# Mutating an antibody Fv against a RelE/ParE family toxin

The target is a type II toxin-antitoxin system RelE/ParE family toxin from Citromicrobium.

Target sequence: MTDLVISEAARADLREIVDYIARDNPERAETFLDELLARITAVAEHPQAYPVRTDWPVPVRAAVHRRYLIVFREQEQRVEIARVLHSARDIPAILRDQ

Starting Fv, numbered sequentially along each chain: VH: EVQLVESGGGLVQPGGSLRLSCAASGFTFSNYYIHWVRQAPGKGLEWVGWILPGPGYTDYADSVKGRFTISADTSKNTAYLQMNSLRAEDTAVYYCARDGNYLDYWGQGTLVTVSS VL: DIQMTQSPSSLSASVGDRVTITCRASQDIDNELAWYQQKPGKAPKLLIYSASTLQSGVPSRFSGSGSGTDFTLTISSLQPEDFATYYCQQDFGAPLTFGQGTKVEIK

Here is the predicted structure of the unmutated complex.
């Protein structure tokens, strides 16, 4: 099967999202994390379904879940989740600083 | 406990401007998306846009982009819809709604009438 | 834009009847669909989210099913208070879009 790696940066992103929601809605934070992880698993099963973003400064792909972008790269049946970011953020700037 | 109250609706001429308010209480205002949804008389629901008040992120429907601006004042727990260059087709009841998981709480709406 | 098409546009039914309303998305939206109830002169009320999950405080006679493009709202035993218009709504992709509504009338 495709190897799936969630980077340290992506794990930090997930913690930040969950903590933000949980301040007022801990039940939703749990279900939203489950949704994001399910989407990440689905991405890893069919990474080629998400075209490389040519409008970004690095060759990465993205999947959308509820206004969040799951930013990842795929090489030789390995999928690395690079970031999980709110879509309204300056994604090109964030990706350049990596 | 969760409440949203819209205000600021009224009669305005085409090309005019109007600002709606959505006063929120009973939840941490900065952490929830606030949506504006409108309903023309006898018609269905149309999404207008949203704001996430903490970071100030927004998005808009194409039909209002460039004419409407959504903002928030977290010190007052209030979201605003600034409507400019109003047209007859903007006539509607305007609702604000909280997005906990989908639109789980709605205000009662405020009527905006755009007519000569 | 993702178009949401509801059918029927209206229906009449008796108290106790099973009522089925359908919603079709113009593309695959996974399970990112909600159902709302709106009574005349009132704001909409969330009934079902994520296609099939019942919102807290909503009577168990309401249920939702489907995924992909075809979704169904079912009222297992229609009650007098269920006279309303029902809307589906997707939040899979921007912009958020609603179906045109289904008016349910009690005979």

Nothing here is measured: every structure and every effect on binding is a computed prediction.

## Light CDR3

Light aspartate 91 to glutamine — predicted call: worse. In the parent sequence, light Asp91 forms salt bridges with target Arg66 and Arg67. Glutamine is polar but uncharged and only grazes these arginines, while heavy Tyr102 also loses its packing against target Arg66. The aspartate stays.

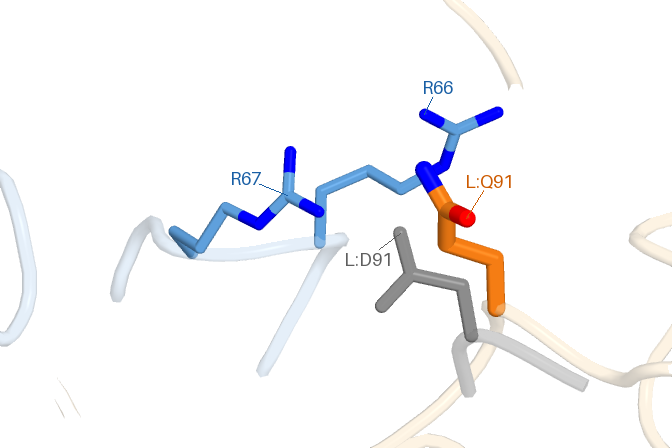
Light aspartate 91 to glutamine beside target Arg66 and Arg67, with the old side chain gray, the new one orange and target residues blue. Here and below, any dashes link polar atoms that lie close in one sampled model; a bond that most other predictions lack is treated as absent in the text.

For the light aspartate 91 to leucine mutant, predicted binding is far worse. The model finds no reliable placement for it. Leucine offers the target arginines neither charge nor hydrogen bonds, which may be why it costs more than glutamine. It is dropped.

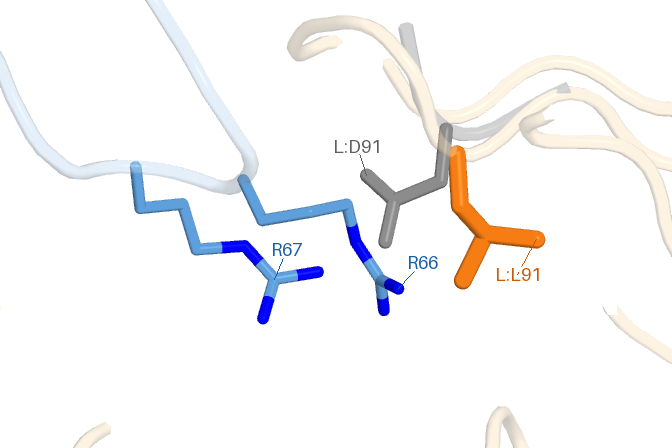
Light aspartate 91 to leucine, overlaid on the parent pose, with target Arg66 and Arg67.

## The heavy-chain loops

Per the model, heavy asparagine 31 to aspartate probably lowers affinity sharply. Heavy Asn31 rests against target Tyr20, whereas the mutant has no dependable pose. The shape hardly changes, so the new charge is the likely problem, perhaps through repulsion from nearby target Asp24. The parent sequence stands.

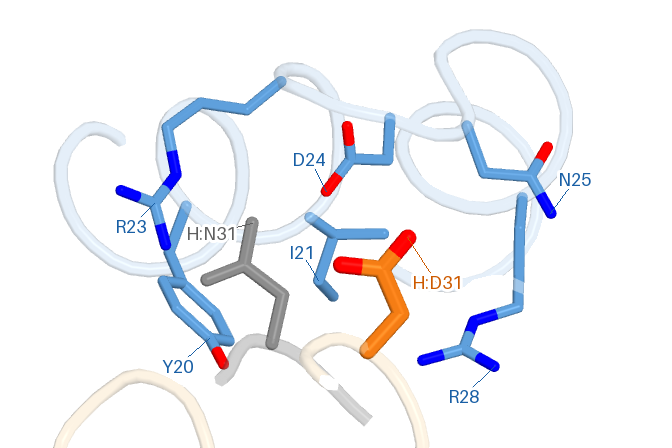
Heavy asparagine 31 to aspartate among target residues including Tyr20, Arg23 and Asp24.

With heavy tyrosine 33 to aspartate and heavy tyrosine 57 to phenylalanine, the modelled grip on the target loosens greatly. In the parent, heavy Tyr33 lies against target Arg67 and His86 and hydrogen-bonds to the histidine, while heavy Tyr57 covers target His86, Ala88 and Arg89. The mutant cannot be placed with confidence. Removing the ring at 33 is the more drastic change, but this pair does not separate the effects. Neither is kept.

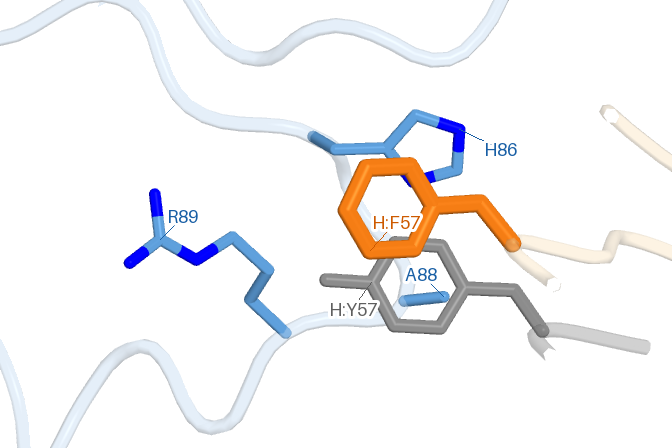
Heavy tyrosine 57 to phenylalanine with target His86, Ala88 and Arg89.

The mutant combining heavy tyrosine 57 to phenylalanine with heavy aspartate 99 to serine is predicted to engage the target far less strongly than the parent sequence. Heavy Asp99 pairs with the charges of target Arg66 and Arg67, which serine cannot do, and no clear pose emerges. Lost charge pairing is a plausible cause, though the accompanying mutation may contribute. The pair is discarded.

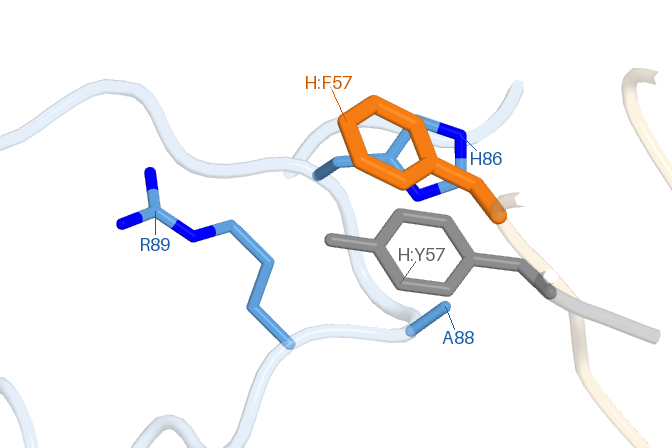
Heavy tyrosine 57 to phenylalanine beside target His86, Ala88 and Arg89.

Heavy tyrosine 102 to phenylalanine — predicted call: better. The tyrosine leans on target Arg66; without the hydroxyl, the ring only brushes it. Elsewhere, light Phe92 gains packing against target Arg39. The benefit may come from a small resettling of the interface, since the local contact does not explain it. This mutant becomes the parent sequence.

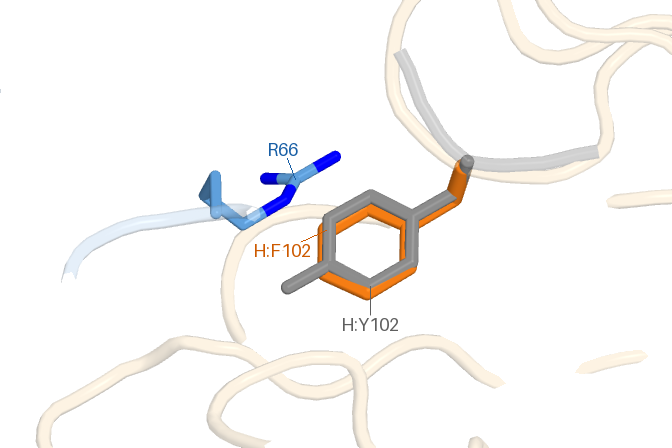
Heavy tyrosine 102 to phenylalanine next to target Arg66.

For the heavy asparagine 101 to glutamate mutant, computed binding is far worse. Heavy Asn101 hydrogen-bonds to target Arg28 and Arg66 and lies against Arg28. Glutamate keeps that packing and makes a salt bridge to target Arg28, but gives up the bond to target Arg66 and sits close to target Glu35. Repulsion and lost hydrogen bonding seem to outweigh the new ion pair, and the asparagine stays.

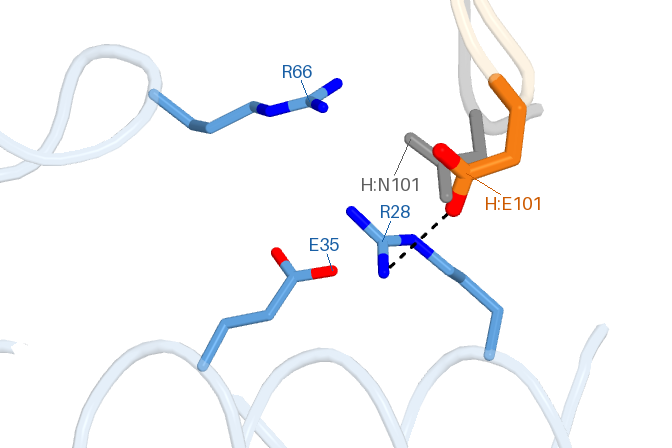
Heavy asparagine 101 to glutamate with target Arg28, Glu35 and Arg66.

## The CDR3 loops of both chains

Per the model, heavy aspartate 99 to valine together with light phenylalanine 92 to valine probably cuts affinity severely. The pair removes both an acid that faces the target arginines and the ring that meets target Arg39, and the pose becomes uncertain. Either loss could be responsible. Neither mutation carries forward.

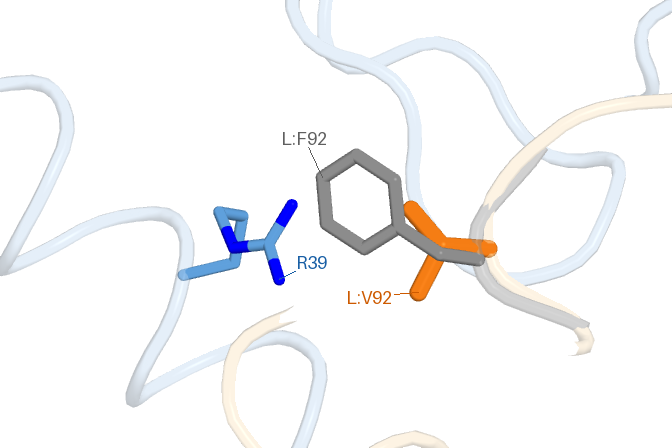
Light phenylalanine 92 to valine, overlaid on the parent pose, with target Arg39.

With light glycine 93 to threonine, the predicted grip loosens greatly. The glycine has no lasting target contact. Threonine just reaches target Val64, while neighbouring light Phe92 loses its hold on target Arg39. A side chain that branches close to the backbone may distort this loop. The glycine is retained.

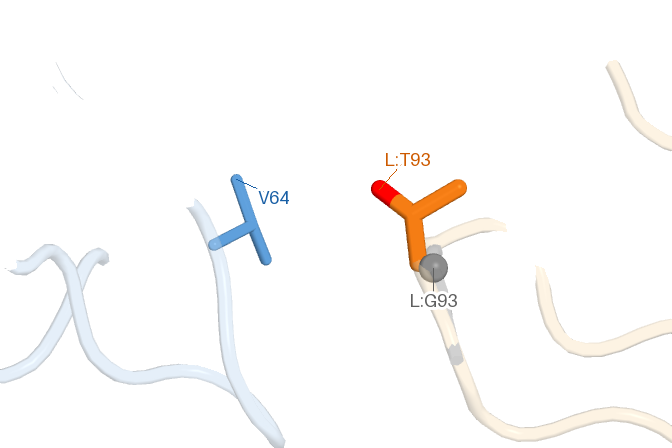
Light glycine 93 to threonine near target Val64.

The light aspartate 91 to isoleucine mutant is expected to engage the target far less strongly than the parent sequence. The aspartate both packs against target Arg66 and bridges to target Arg66 and Arg67; isoleucine yields no trustworthy pose and is dropped. Taken with glutamine and leucine, this suggests that the position needs its negative charge.

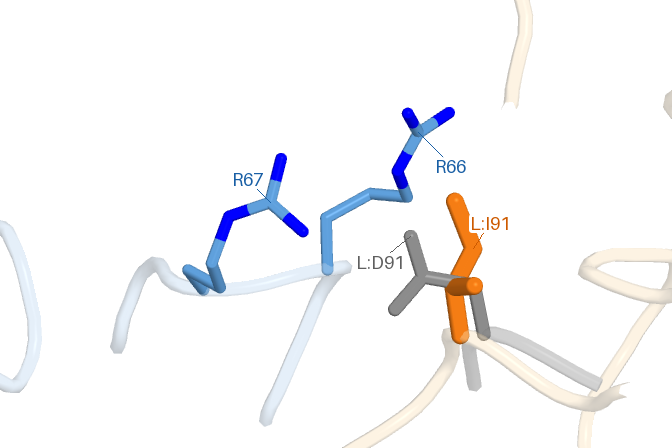
Light aspartate 91 to isoleucine with target Arg66 and Arg67.

## The CDR1 loops and heavy CDR2

Heavy proline 55 to isoleucine — predicted call: far worse. The proline only skims target Tyr20, yet the mutant has no settled pose. So slight a contact does not account for the loss; proline's constrained backbone may help shape heavy CDR2. The parent sequence is unchanged.

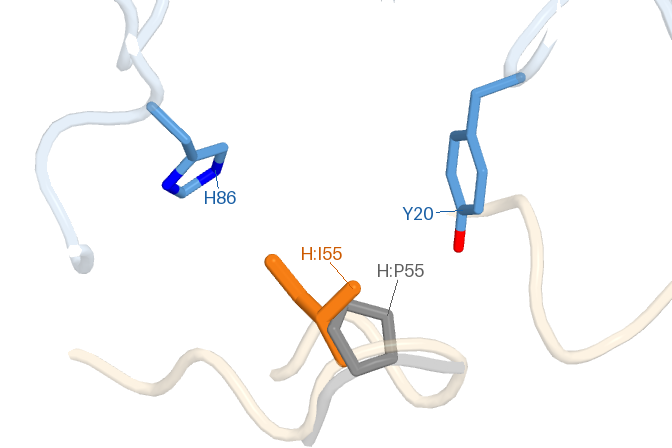
Heavy proline 55 to isoleucine, overlaid on the parent pose, with target Tyr20 and His86.

For the heavy asparagine 31 to leucine mutant, predicted binding is better. In the current parent, the asparagine makes only glancing contact with target Tyr20, Arg23 and Asp24. Leucine nestles against all of them. This helical patch appears to suit a nonpolar side chain that can cover the tyrosine ring and the carbon portions of its charged neighbours, which also fits the poor result with aspartate. The leucine joins the parent sequence.

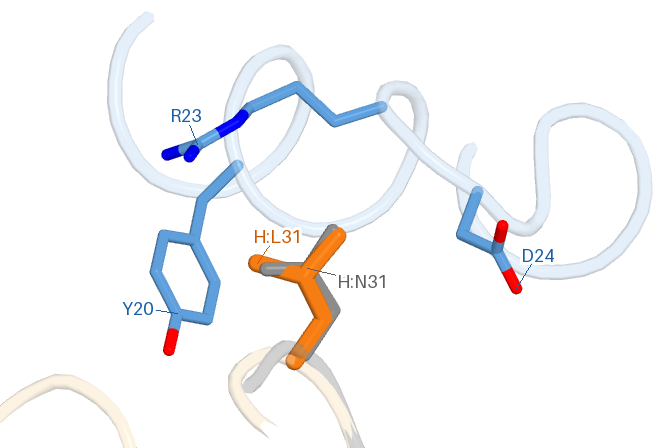
Heavy asparagine 31 to leucine with target Tyr20, Arg23 and Asp24.

Per the model, heavy tyrosine 57 to phenylalanine plus light glutamate 32 to leucine probably boosts affinity. Heavy Phe57 covers target His86, Ala88 and Arg89 just as tyrosine does. Light Glu32 has a salt bridge to target Arg66 but lies near target Glu35; leucine removes that like-charge pairing and rests against the arginine instead. Light Phe92 also gains a backbone-to-backbone hydrogen bond with target Arg66.

Relief of repulsion is a reasonable reading, although neither mutation is tested alone. Both enter the parent sequence. Because heavy Phe57 is tolerated here, suspicion for its earlier losses shifts toward the accompanying mutations at heavy 33 and 99.

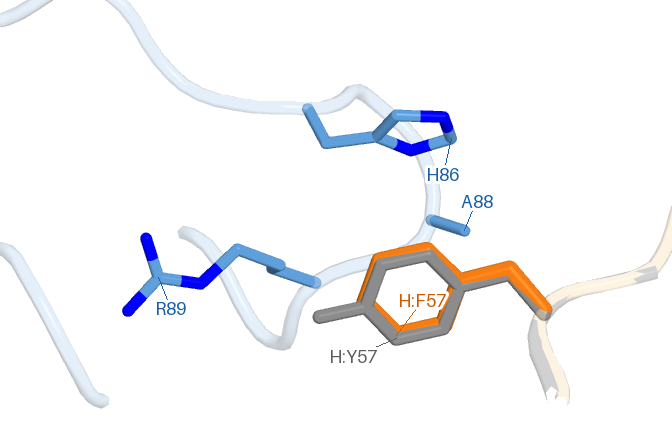
Heavy tyrosine 57 to phenylalanine alongside target His86, Ala88 and Arg89.

## Light CDR3 and heavy CDR1

With light glycine 93 to asparagine and light alanine 94 to serine, the modelled grip neither tightens nor loosens appreciably. The glycine now grazes target Val64 and Arg66, and asparagine makes fuller contact with the valine. Light 94 has no persistent contact either way. Glycine therefore seems replaceable here, and threonine's cost may reflect its branching or the different parent. The pair is not adopted.

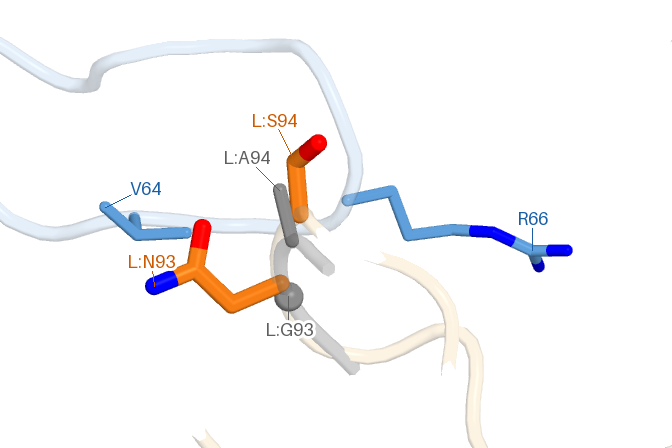
Light glycine 93 to asparagine and light alanine 94 to serine, with target Val64 and Arg66.

The heavy tyrosine 32 to phenylalanine mutant is predicted to engage the target far less strongly than the parent sequence. The ring still lies against target Asp24, but the hydrogen bond to that residue is gone. Only the hydroxyl differs, so this bond probably matters a great deal, in contrast to the dispensable hydroxyls at heavy 57 and 102. The tyrosine stays.

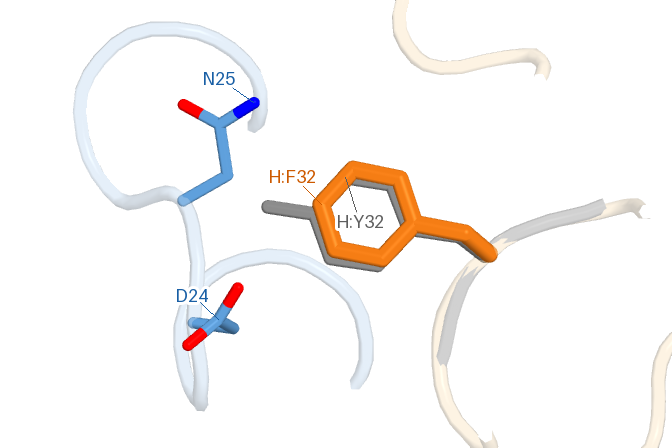
Heavy tyrosine 32 to phenylalanine with target Asp24 and Asn25.

Light alanine 94 to serine — predicted call: no real difference. Neither side chain keeps in contact with the target, so the added hydroxyl apparently has nothing there to bond with. The alanine remains.

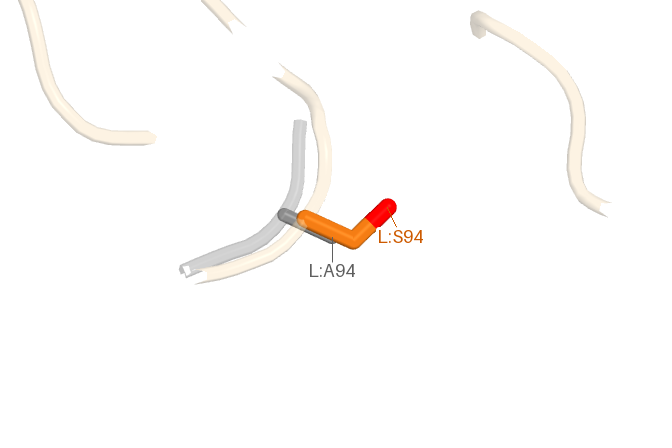
Light alanine 94 to serine, with no target residue near enough to draw.

For the mutant with light alanine 94 to serine and light proline 95 to serine, computed binding is about the same. Neither original residue contacts the target consistently. Light Ser94 now meets target Arg67, perhaps because the loop is freer without proline, while light Ser95 stays out of steady contact. The added packing brings no evident gain, and the parent sequence stands.

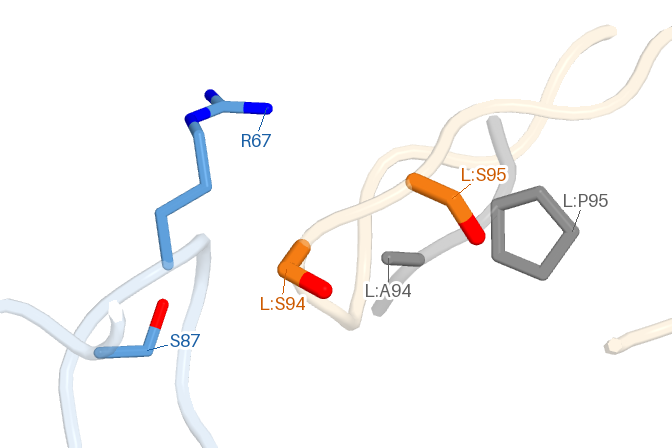
Light alanine 94 to serine and light proline 95 to serine, with target Arg67 and Ser87.

Per the model, heavy tyrosine 33 to tryptophan probably lowers affinity steeply. The tyrosine lies against target Arg67 and hydrogen-bonds to target His86, while the mutant cannot be positioned reliably. Tryptophan is bulkier and lacks the hydroxyl, and the aspartate tried earlier is much shorter, so the site may need tyrosine's particular shape and reach. The mutation is dropped.

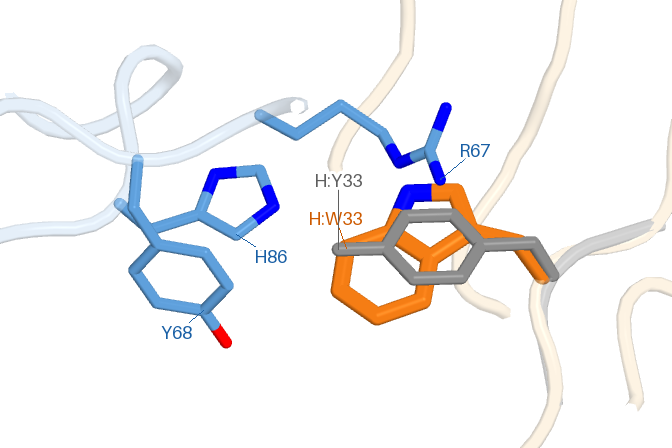
Heavy tyrosine 33 to tryptophan, overlaid on the parent pose, with target Arg67, Tyr68 and His86.

## The whole interface

The best design carries heavy asparagine 31 to leucine, heavy tyrosine 57 to phenylalanine, heavy tyrosine 102 to phenylalanine and light glutamate 32 to leucine. It is predicted to bind far better than the starting Fv, with a confidently modelled interface.

Final sequence: VH: EVQLVESGGGLVQPGGSLRLSCAASGFTFSLYYIHWVRQAPGKGLEWVGWILPGPGFTDYADSVKGRFTISADTSKNTAYLQMNSLRAEDTAVYYCARDGNFLDYWGQGTLVTVSS VL: DIQMTQSPSSLSASVGDRVTITCRASQDIDNLLAWYQQKPGKAPKLLIYSASTLQSGVPSRFSGSGSGTDFTLTISSLQPEDFATYYCQQDFGAPLTFGQGTKVEIK

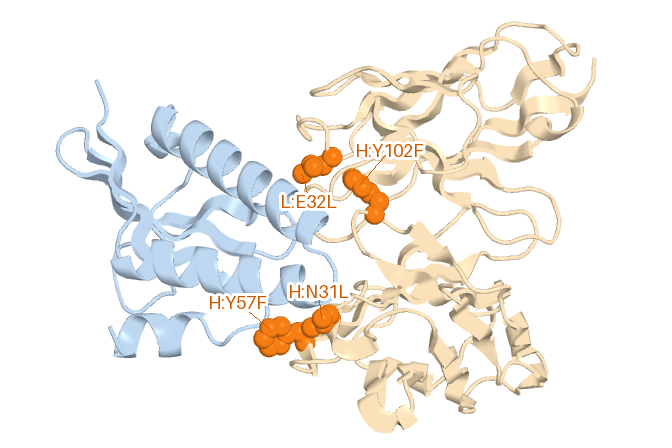
The final complex, with the target pale blue, the binder pale orange and the side chains that differ from the start as orange spheres.

The predictions favor acids facing target Arg66 and Arg67. The case is clearest for light Asp91; it is less direct for heavy Asp99, which is only mutated in pairs and finally bridges to target Arg67 alone. Near target Glu35 they favor neutral side chains, with heavy Asn101 supplying hydrogen bonds and light Leu32 packing against target Arg66, as heavy Phe102 also does in the final model.

Along the target helix bearing Tyr20, Arg23 and Asp24, the preference is for nonpolar heavy Leu31 beside hydrogen-bonding heavy Tyr32. Around target His86 it is for tyrosine at heavy 33, with either tyrosine or phenylalanine fitting at heavy 57. Light Phe92 covers target Arg39. Heavy Thr28, Ser30, Trp50 and Leu52 and light Asp30 also meet the target but are untested.

The predictions argue against neutralizing the central aspartates, placing acids near target Asp24 or Glu35, removing the hydroxyl at heavy 32 or enlarging heavy 33. They also disfavor isoleucine at heavy 55 and threonine at light 93, where residues with little direct contact may be holding their loops in shape.